The target was a bacterial response regulatory domain-containing protein.

Target sequence: MKTLVVDDEKKIADVLAQRLVLRGFDATPVYDGGTALSLLGKGSFDSMILDLRLPDIDGIEVLRKTLEAFPHMRVVILSGHANDQDFKTCLELGAIACFHKPGKISELQAALTQSSENKNASH

Starting binder sequence: SEEEEEEEEEELRRVMELVAEYSYKLQRIIKKGAKENSPEEVIEALRKILRKLEELKDKIKSPSVREWMEEEIEDYRKLLEKFLAAQ

This is the structural model for those sequences.
């Protein structure tokens, strides 16, 4: 699964991408919204983990543009300071899940790979 | 309390810094091992990382940081098993 990891905190983006690689993802870290949107336009990504606090573009705007261009993109929000309204807005725009940092890698992976069969089988 | 939250954040930051350092080195070692068809350096690096993460985990007070570390440790164990099985 080709996944973009968007977080302006380089250590977080790098560690998260590496953890996904260890779990069999093709994960690429990026550190701002502009680079994220550029790579989405050049590549074939299946999913994105998106921090809402970015230095150049509002993360909610990155989410909106991503889903307008790629309606099937699986977007998971991972944020340290998002409030309930921010998460509600992201879900309304089409994010599939929202988590507070640091986020458990097992939950992030489950959200990124979820299928109706896997969700129905959750015990 | 504010002091417990600050200590937890400090512990998480320390752990993330260590993991980031090893993650970068591990990527380079994995690429070298695959190119040379020689997994022994990767296996040694993984064993070293696992030892250090287990030792650090024993010193972590926050349960949530310890849980985060346990997932990381399990991921490295599974990767090590894959390299050992490929020999």
């Amino acid at each position: 699964m080709k996944t973009l990891v968007v977080d302006d905190e380089k250590k977080i983006a790098d560690v998260l991408a590496q953890r996904l690689v260890l779990r069999g993802f093709d994960a690429t870290p990026v550190y701002d919204g502009g680079t994220a949107l550029s790579l989405l336009g050049k590549g074939s990504f299946d999913s994105m983990i998106l921090d809402l606090r970015l230095p150049d573009i509002d993360g909610i705007e990155v989410l909106r543009k991503t889903l307008e261009a790629f309606p099937h993109m699986r977007v998971v929000i991972l944020s340290g300071h998002a409030n309930d309204q921010d998460f509600k807005t992201c879900l309304e725009l089409g994010a599939i899940a929202c988590f507070h940092k640091p986020g458990k890698i097992s939950e992030l992976q489950a959200a990124l790979t979820q299928s109706s069969e896997n969700k129905n089988a959750s015990h | 309390s504010e002091e417990e939250e600050e200590e937890e954040e400090e512990e998480l930051r320390r752990v993330m810094e260590l993991v980031a350092e090893y993650s970068y080195k591990l990527q380079r070692i994995i690429k070298k091992g695959a190119k040379e068809n020689s997994p022994e350096e990767v296996i040694e690096a993984l064993r070293k990382i696992l030892r250090k993460l287990e030792e650090l985990k024993d010193k972590i007070k926050s349960p949530s940081v310890r849980e985060w570390m346990e997932e990381e440790i399990e991921d490295y164990r599974k990767l090590l098993e894959k390299f050992l099985a490929a020999q």

All structures and binding effects described here were computed estimates, which only experiments could confirm.

## Step 1: E72Y and D75Q

With E72Y and D75Q, computed binding went down. In the starting design, these acidic residues on the binder's third helix formed salt bridges, Glu72 with the target's Arg19 and Asp75 with its Arg23. Tyrosine and glutamine are neutral, so lost charge pairing was one possible cause. The variant could not be placed reliably on the target, and the starting design remained the incumbent.

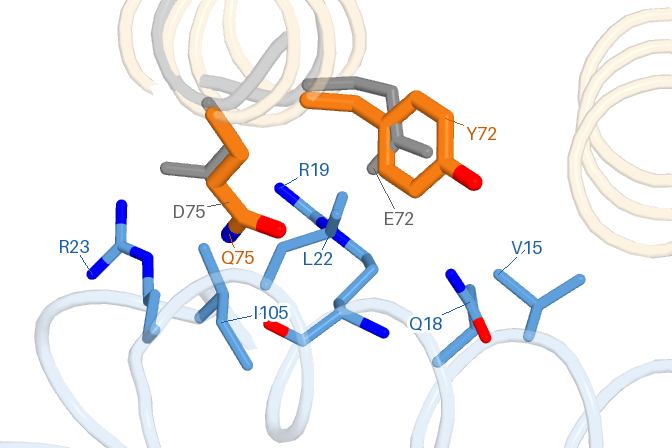
E72Y and D75Q laid onto the earlier pose near target Arg19 and Arg23, with old side chains in gray, new ones in orange and target residues in blue. The close-ups each come from a single predicted structure, whose polar contacts are dashed; the text follows the consensus of the predictions, so the two can differ.

## Step 2: D75L and Y76W

The edits D75L and Y76W reduced predicted binding. Leucine could not reproduce Asp75's salt bridge with the target's Arg23, while tryptophan enlarged a neighboring binder residue that had no consistent target contact. The modelled complex was uncertain, and either edit could have been responsible.

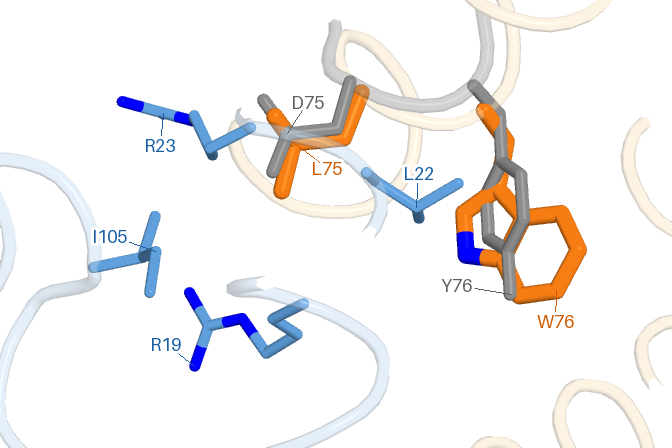
D75L and Y76W near target Arg19, Leu22, Arg23 and Ile105.

## Step 3: E17G and W68N

Predicted binding was about the same after E17G and W68N. Glu17, on the binder's first helix, had only grazed the target's Lys11, but Trp68, on the third, had lain against target Val15, Arg19 and Pro102. Those contacts did not explain why losing such a large ring cost so little. The variant's placement was doubtful, and the incumbent stayed.

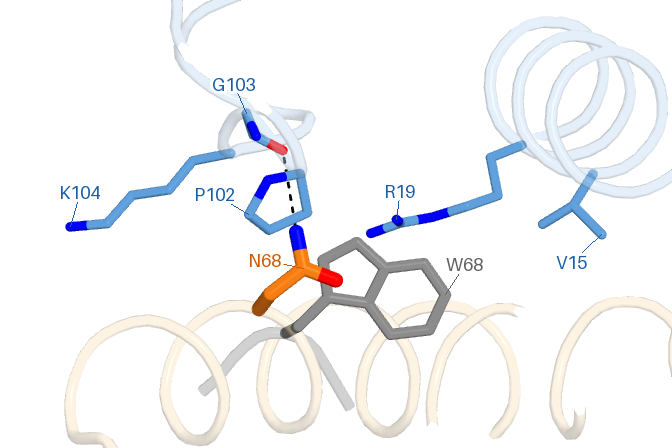
W68N near target Val15, Arg19 and Pro102.

## Step 4: E17Y and E71K

Combining E17Y with E71K sent computed binding down. The binder's Glu71 had paired with target Arg19, rested against Lys104 and Ile105, and hydrogen-bonded to Ser106 and to the backbone of Ile105 and Ser106. Backbone NH groups at the start of a helix suit a carboxylate, whereas lysine cannot accept hydrogen bonds and brings a positive charge to a basic patch. That mismatch was a plausible cause, though no dependable pose emerged and Tyr17 may have contributed.

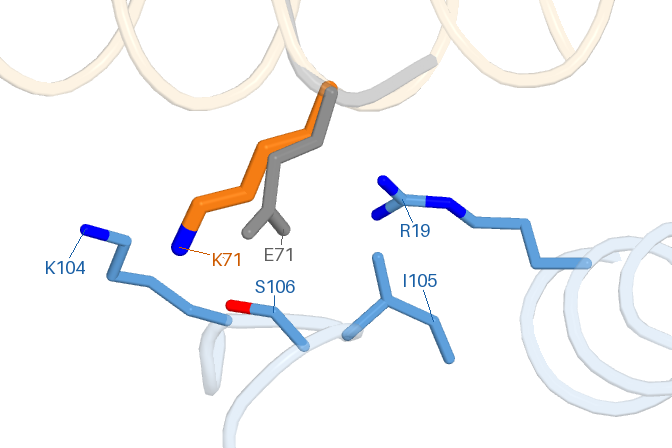
E71K laid onto the earlier pose beside target Arg19, Lys104, Ile105 and Ser106.

## Step 5: W68N and D75Q

W68N returned alongside D75Q, and predicted binding was essentially unchanged. The binder's Asn68 only brushed target Arg19 and Gly103, while Gln75 lay against Leu22 and Arg23 without a salt bridge.

The binder also shifted. Its Met16 left target Ile12 and reached Arg19, its Ala20 met Val15, and its Gln27 met Val21, while its Glu71 lost the bond to the Ser106 backbone. The new packing may have offset the losses, suggesting that neither Trp68 nor Asp75 was indispensable. The incumbent was kept.

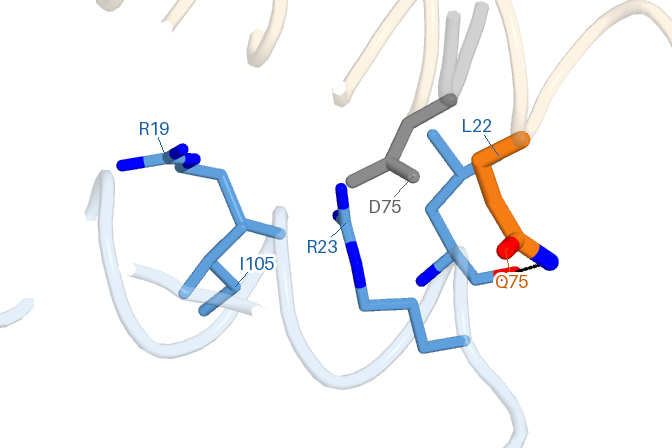
D75Q near target Leu22 and Arg23.

## Step 6: M16L and D75E

Computed binding went down with M16L and D75E, although both edits were conservative. Leucine kept the hydrophobic character of the binder's Met16, which had packed against target Ile12 and Val15. Glutamate kept the charge that had paired with target Arg23, but on a longer side chain. With no trustworthy pose for the variant, the loss went unexplained.

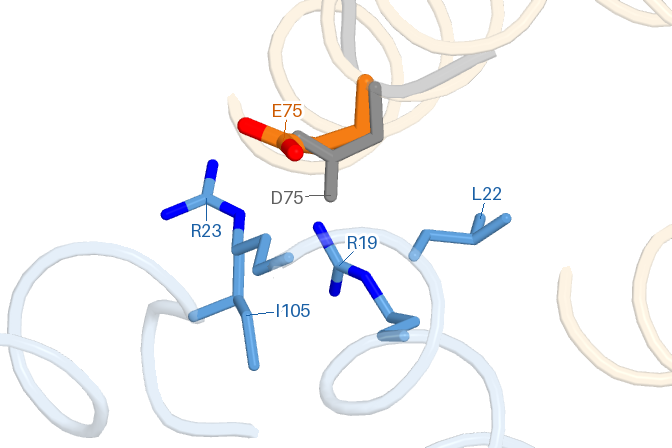
D75E laid onto the earlier pose near target Arg19 and Arg23.

## Step 7: E71V and E72N

The pair E71V and E72N left predicted binding reduced. Together they removed the binder glutamates that had formed salt bridges with target Arg19. A valine side chain also offered nothing to replace Glu71's hydrogen bonds around target Ile105 and Ser106. Losing these polar interactions may have mattered, but the variant's position on the target was unresolved.

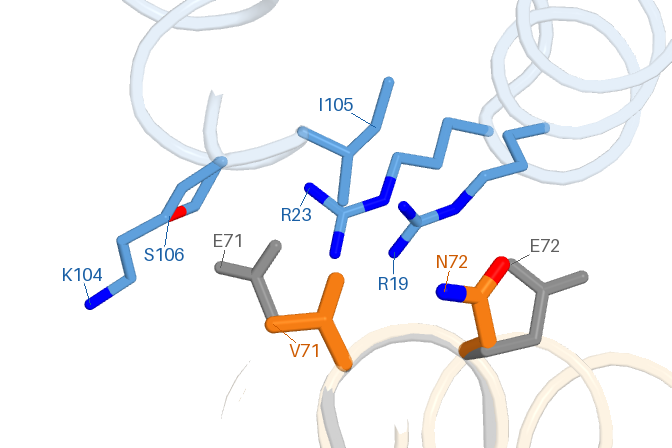
E71V and E72N laid onto the earlier pose near target Arg19, Ile105 and Ser106.

## Step 8: L12A and E72R

After L12A and E72R, computed binding went down. Alanine shortened the first-helix side chain that had rested on the target's Pro102, and arginine put a positive charge where Glu72 had paired with the target's Arg19. Lost packing and charge repulsion were both reasonable suspects, and the prediction gave no firm arrangement to tell them apart.

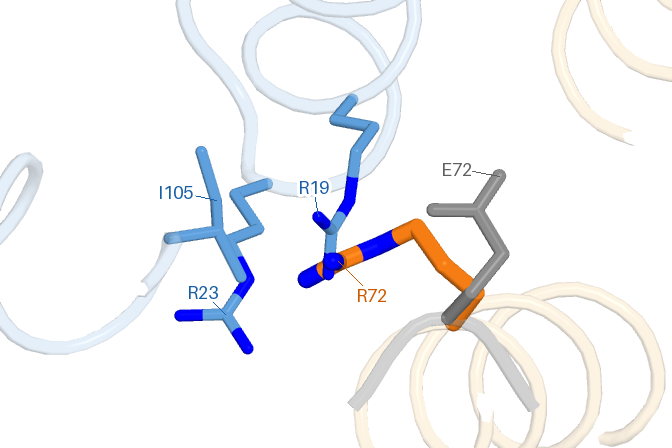
E72R laid onto the earlier pose near target Arg19 and Arg23.

## Step 9: V19Y and E71R

Predicted binding was reduced by V19Y and E71R. The binder's Val19 had sat against target Val15, where a much larger tyrosine might have been crowded. Arginine at binder position 71 reversed the charge facing target Arg19 and Lys104. The pose was unreliable, but lysine, valine and arginine had now each replaced Glu71 in a weaker prediction, always with another edit alongside.

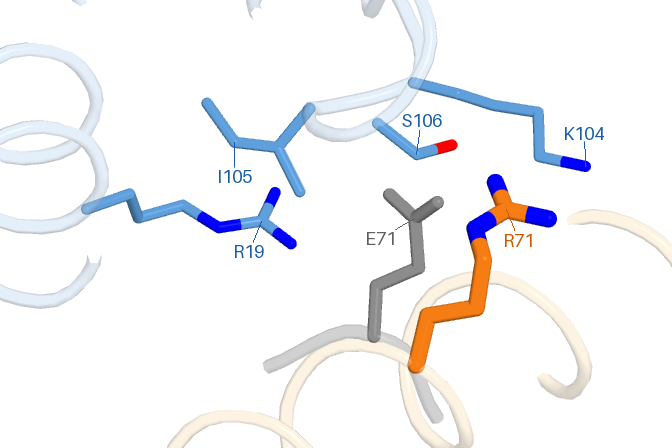
E71R laid onto the earlier pose beside target Arg19, Lys104, Ile105 and Ser106.

## Step 10: L12F and M16L

With L12F and M16L, computed binding went up. The binder's Phe12 kept the contact with target Pro102, offering a flat aromatic face of the kind that stacks well on proline. Leu16 retained the packing against target Ile12 and Val15 and also reached Lys11. A closer hydrophobic fit was the likely explanation, although M16L had accompanied a decline in step 6 and was no guarantee of a gain. This variant became the incumbent.

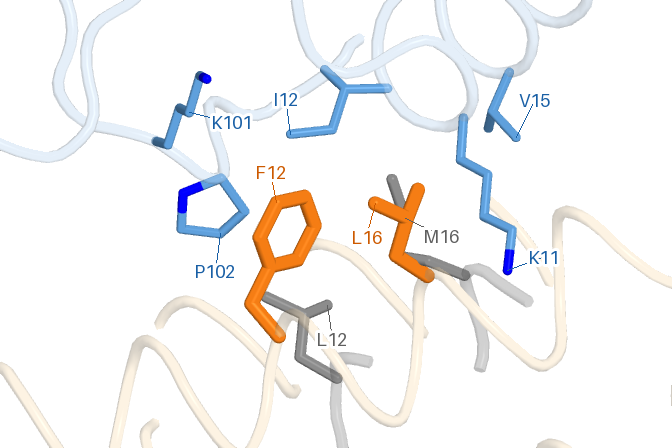
L12F and M16L near target Lys11, Ile12, Val15 and Pro102.

## Step 11: F12V and Y76W

F12V and Y76W sharply reduced predicted binding, and neither edit was kept. Valine removed the binder's aromatic ring from target Pro102, echoing the shortening in step 8 and suggesting that this position needed some bulk. However, the complex was poorly defined, and Y76W, at a position still lacking regular target contact, had also been part of the decline in step 2.

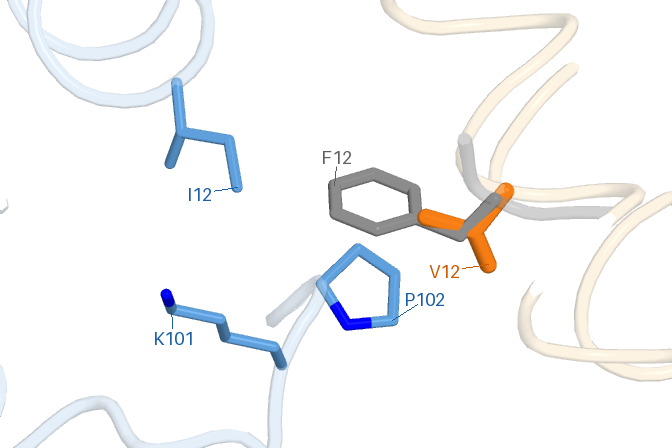
F12V near target Ile12, Lys101 and Pro102.

## Step 12: A20S and S64V

Predicted binding improved with A20S and S64V. On the binder's first helix, Ser20 lay against target Lys11 just as alanine had. On the third, Val64 packed against target Pro102, which serine had hardly reached. Extra nonpolar surface around the proline was the more visible explanation, though the edits were never tested separately. Both passed into the new incumbent.

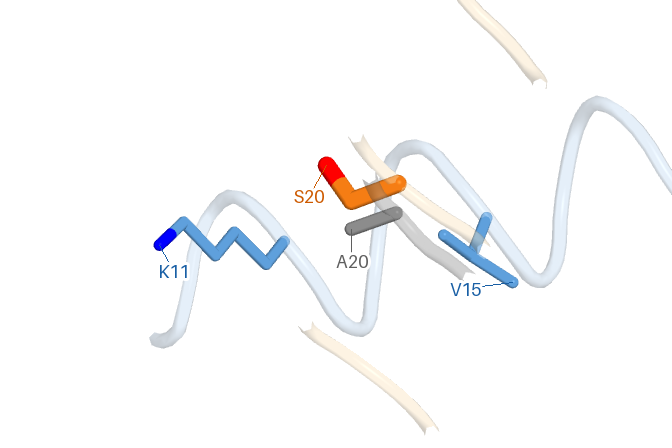
A20S near target Lys11 and Val15.

## Step 13: R13Y and E72V

Computed binding went up substantially with R13Y and E72V. The binder's Arg13 had formed a salt bridge with target Glu9. Tyr13 hydrogen-bonded to that glutamate instead and packed against both it and target Ile12, combining a polar tip with a broad ring.

The binder's Val72 kept its packing on target Arg19 without a salt bridge, while Asp75 gained one to that arginine. Elsewhere, binder Leu79 reached target Leu22, and Trp68 lost its packing on Arg19 and a hydrogen bond to the Gly103 backbone.

Binder position 72 therefore did not strictly need a negative charge, despite the declines in steps 1, 7 and 8. Added packing may have outweighed the salt bridges given up, though the gain could not be divided between the edits. The variant took over as the incumbent.

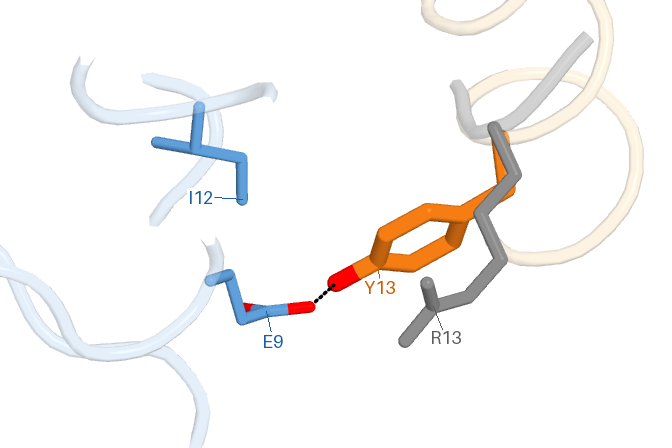
R13Y beside target Glu9 and Ile12.

## Step 14: E9R and K52G

The edits E9R and K52G left predicted binding about level. The binder's own Glu9 had only skimmed target His81, and arginine there made no lasting contact. Position 52, on the binder's second helix, had no regular target contact before or after. Binder Tyr13 lost its packing on target Ile12 with little apparent cost, and the incumbent was retained.

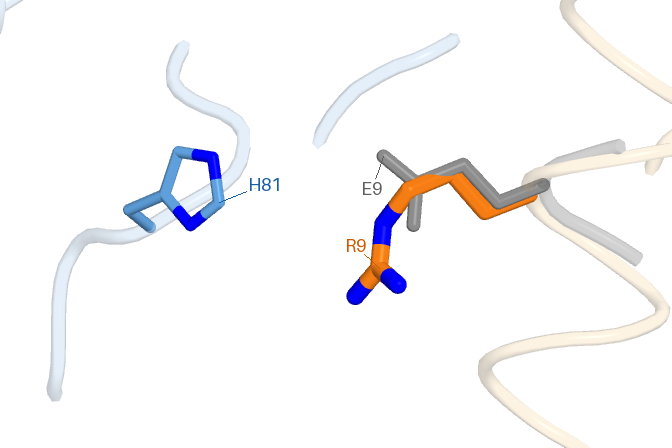
E9R near target His81.

## Step 15: E17A and L79Q

With E17A and L79Q, computed binding went down steeply. In the incumbent, binder Glu17 now formed a salt bridge with target Lys11, and alanine preserved only the packing. Binder Gln79 still touched target Leu22, but a polar amide is a poorer partner for leucine than another hydrocarbon. Either change could have accounted for the drop, which a new salt bridge from binder Glu67 to target Lys104 did not offset. Glu17 had seemed dispensable in step 3, but its contact had been marginal then. The incumbent stayed.

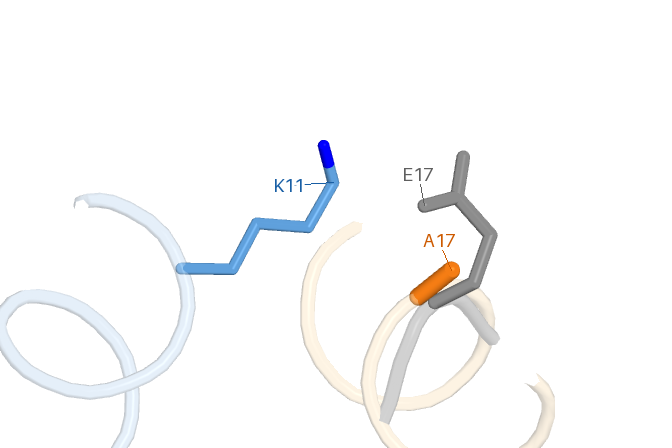
E17A beside target Lys11.

## Step 16: E21G and Q27E

Predicted binding barely moved after E21G and Q27E. The binder's position 21 had no persistent target contact with either side chain. Further along the first helix, Gln27 had packed against target Gln18, and glutamate touched it only lightly. That contact seemed to contribute little, and neither edit was carried forward.

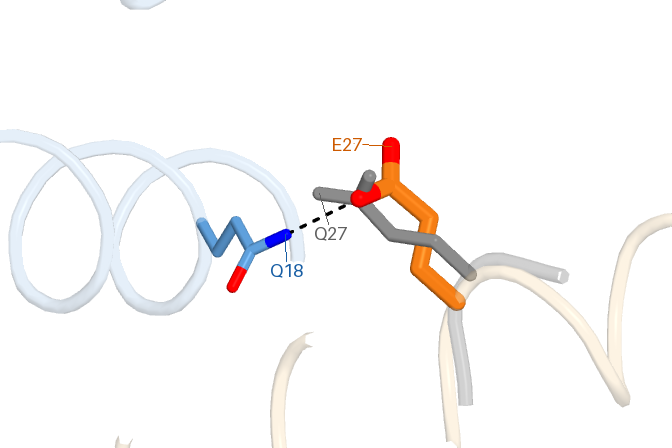
Q27E near target Gln18.

## Step 17: Q27E and M69F

Pairing Q27E with M69F also left predicted binding largely unchanged. This time the binder's Glu27 kept the packing against target Gln18, consistent with a position that accepted either amide or acid. Binder Phe69, like methionine before it, made no sustained target contact, and Trp68 lost its packing on target Val15. The incumbent was not replaced.

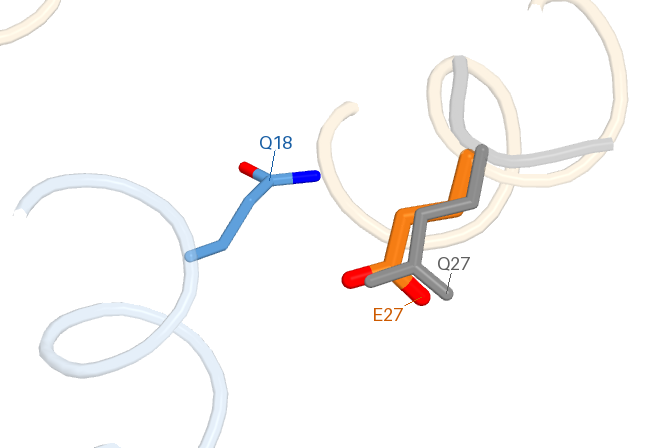
Q27E beside target Gln18.

## The resulting design

The best design came from step 13 and carried L12F, R13Y, M16L, A20S, S64V and E72V. Its predicted binding was greatly improved over the start, and its interface was modelled with confidence.

Final binder sequence: SEEEEEEEEEEFYRVLELVSEYSYKLQRIIKKGAKENSPEEVIEALRKILRKLEELKDKIKSPVVREWMEEVIEDYRKLLEKFLAAQ

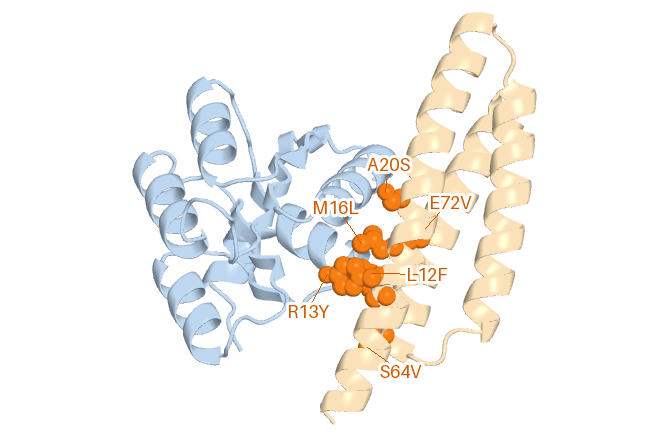
The whole final complex, with the target in pale blue, the binder in pale orange and side chains that differ from the start as orange spheres.

## What the predictions favored

The predictions favored nonpolar packing from the binder's first and third helices. Binder Phe12, Val64 and Trp68 covered target Pro102, while Leu16 and Val19 met the patch formed by target Ile12 and Val15. At binder position 13, a tyrosine could both pack there and hydrogen-bond to target Glu9. Further along, a compact Val72 lay against target Arg19, and binder Tyr76 and Leu79 covered target Leu22.

Around this packing, the favored design matched acids to the target's basic and hydrogen-bonding groups. Binder Glu71 engaged the Ile105 and Ser106 backbone, Asp75 paired with Arg19 and Arg23, and Glu17 paired with Lys11, against which the small Ser20 also rested. Binder Ser23 hydrogen-bonded to target Gln18, while nearby position 27 tolerated glutamine or glutamate.

The changes to avoid, going by the predictions, were replacing Glu71, putting a positive charge at binder position 71 or 72, shrinking position 12, and placing bulkier rings at 19 or 76. So was removing Glu17's charge while making position 79 polar. Because every step changed two residues, each of these cautions rested on a pair of edits and remained an inference about any single position.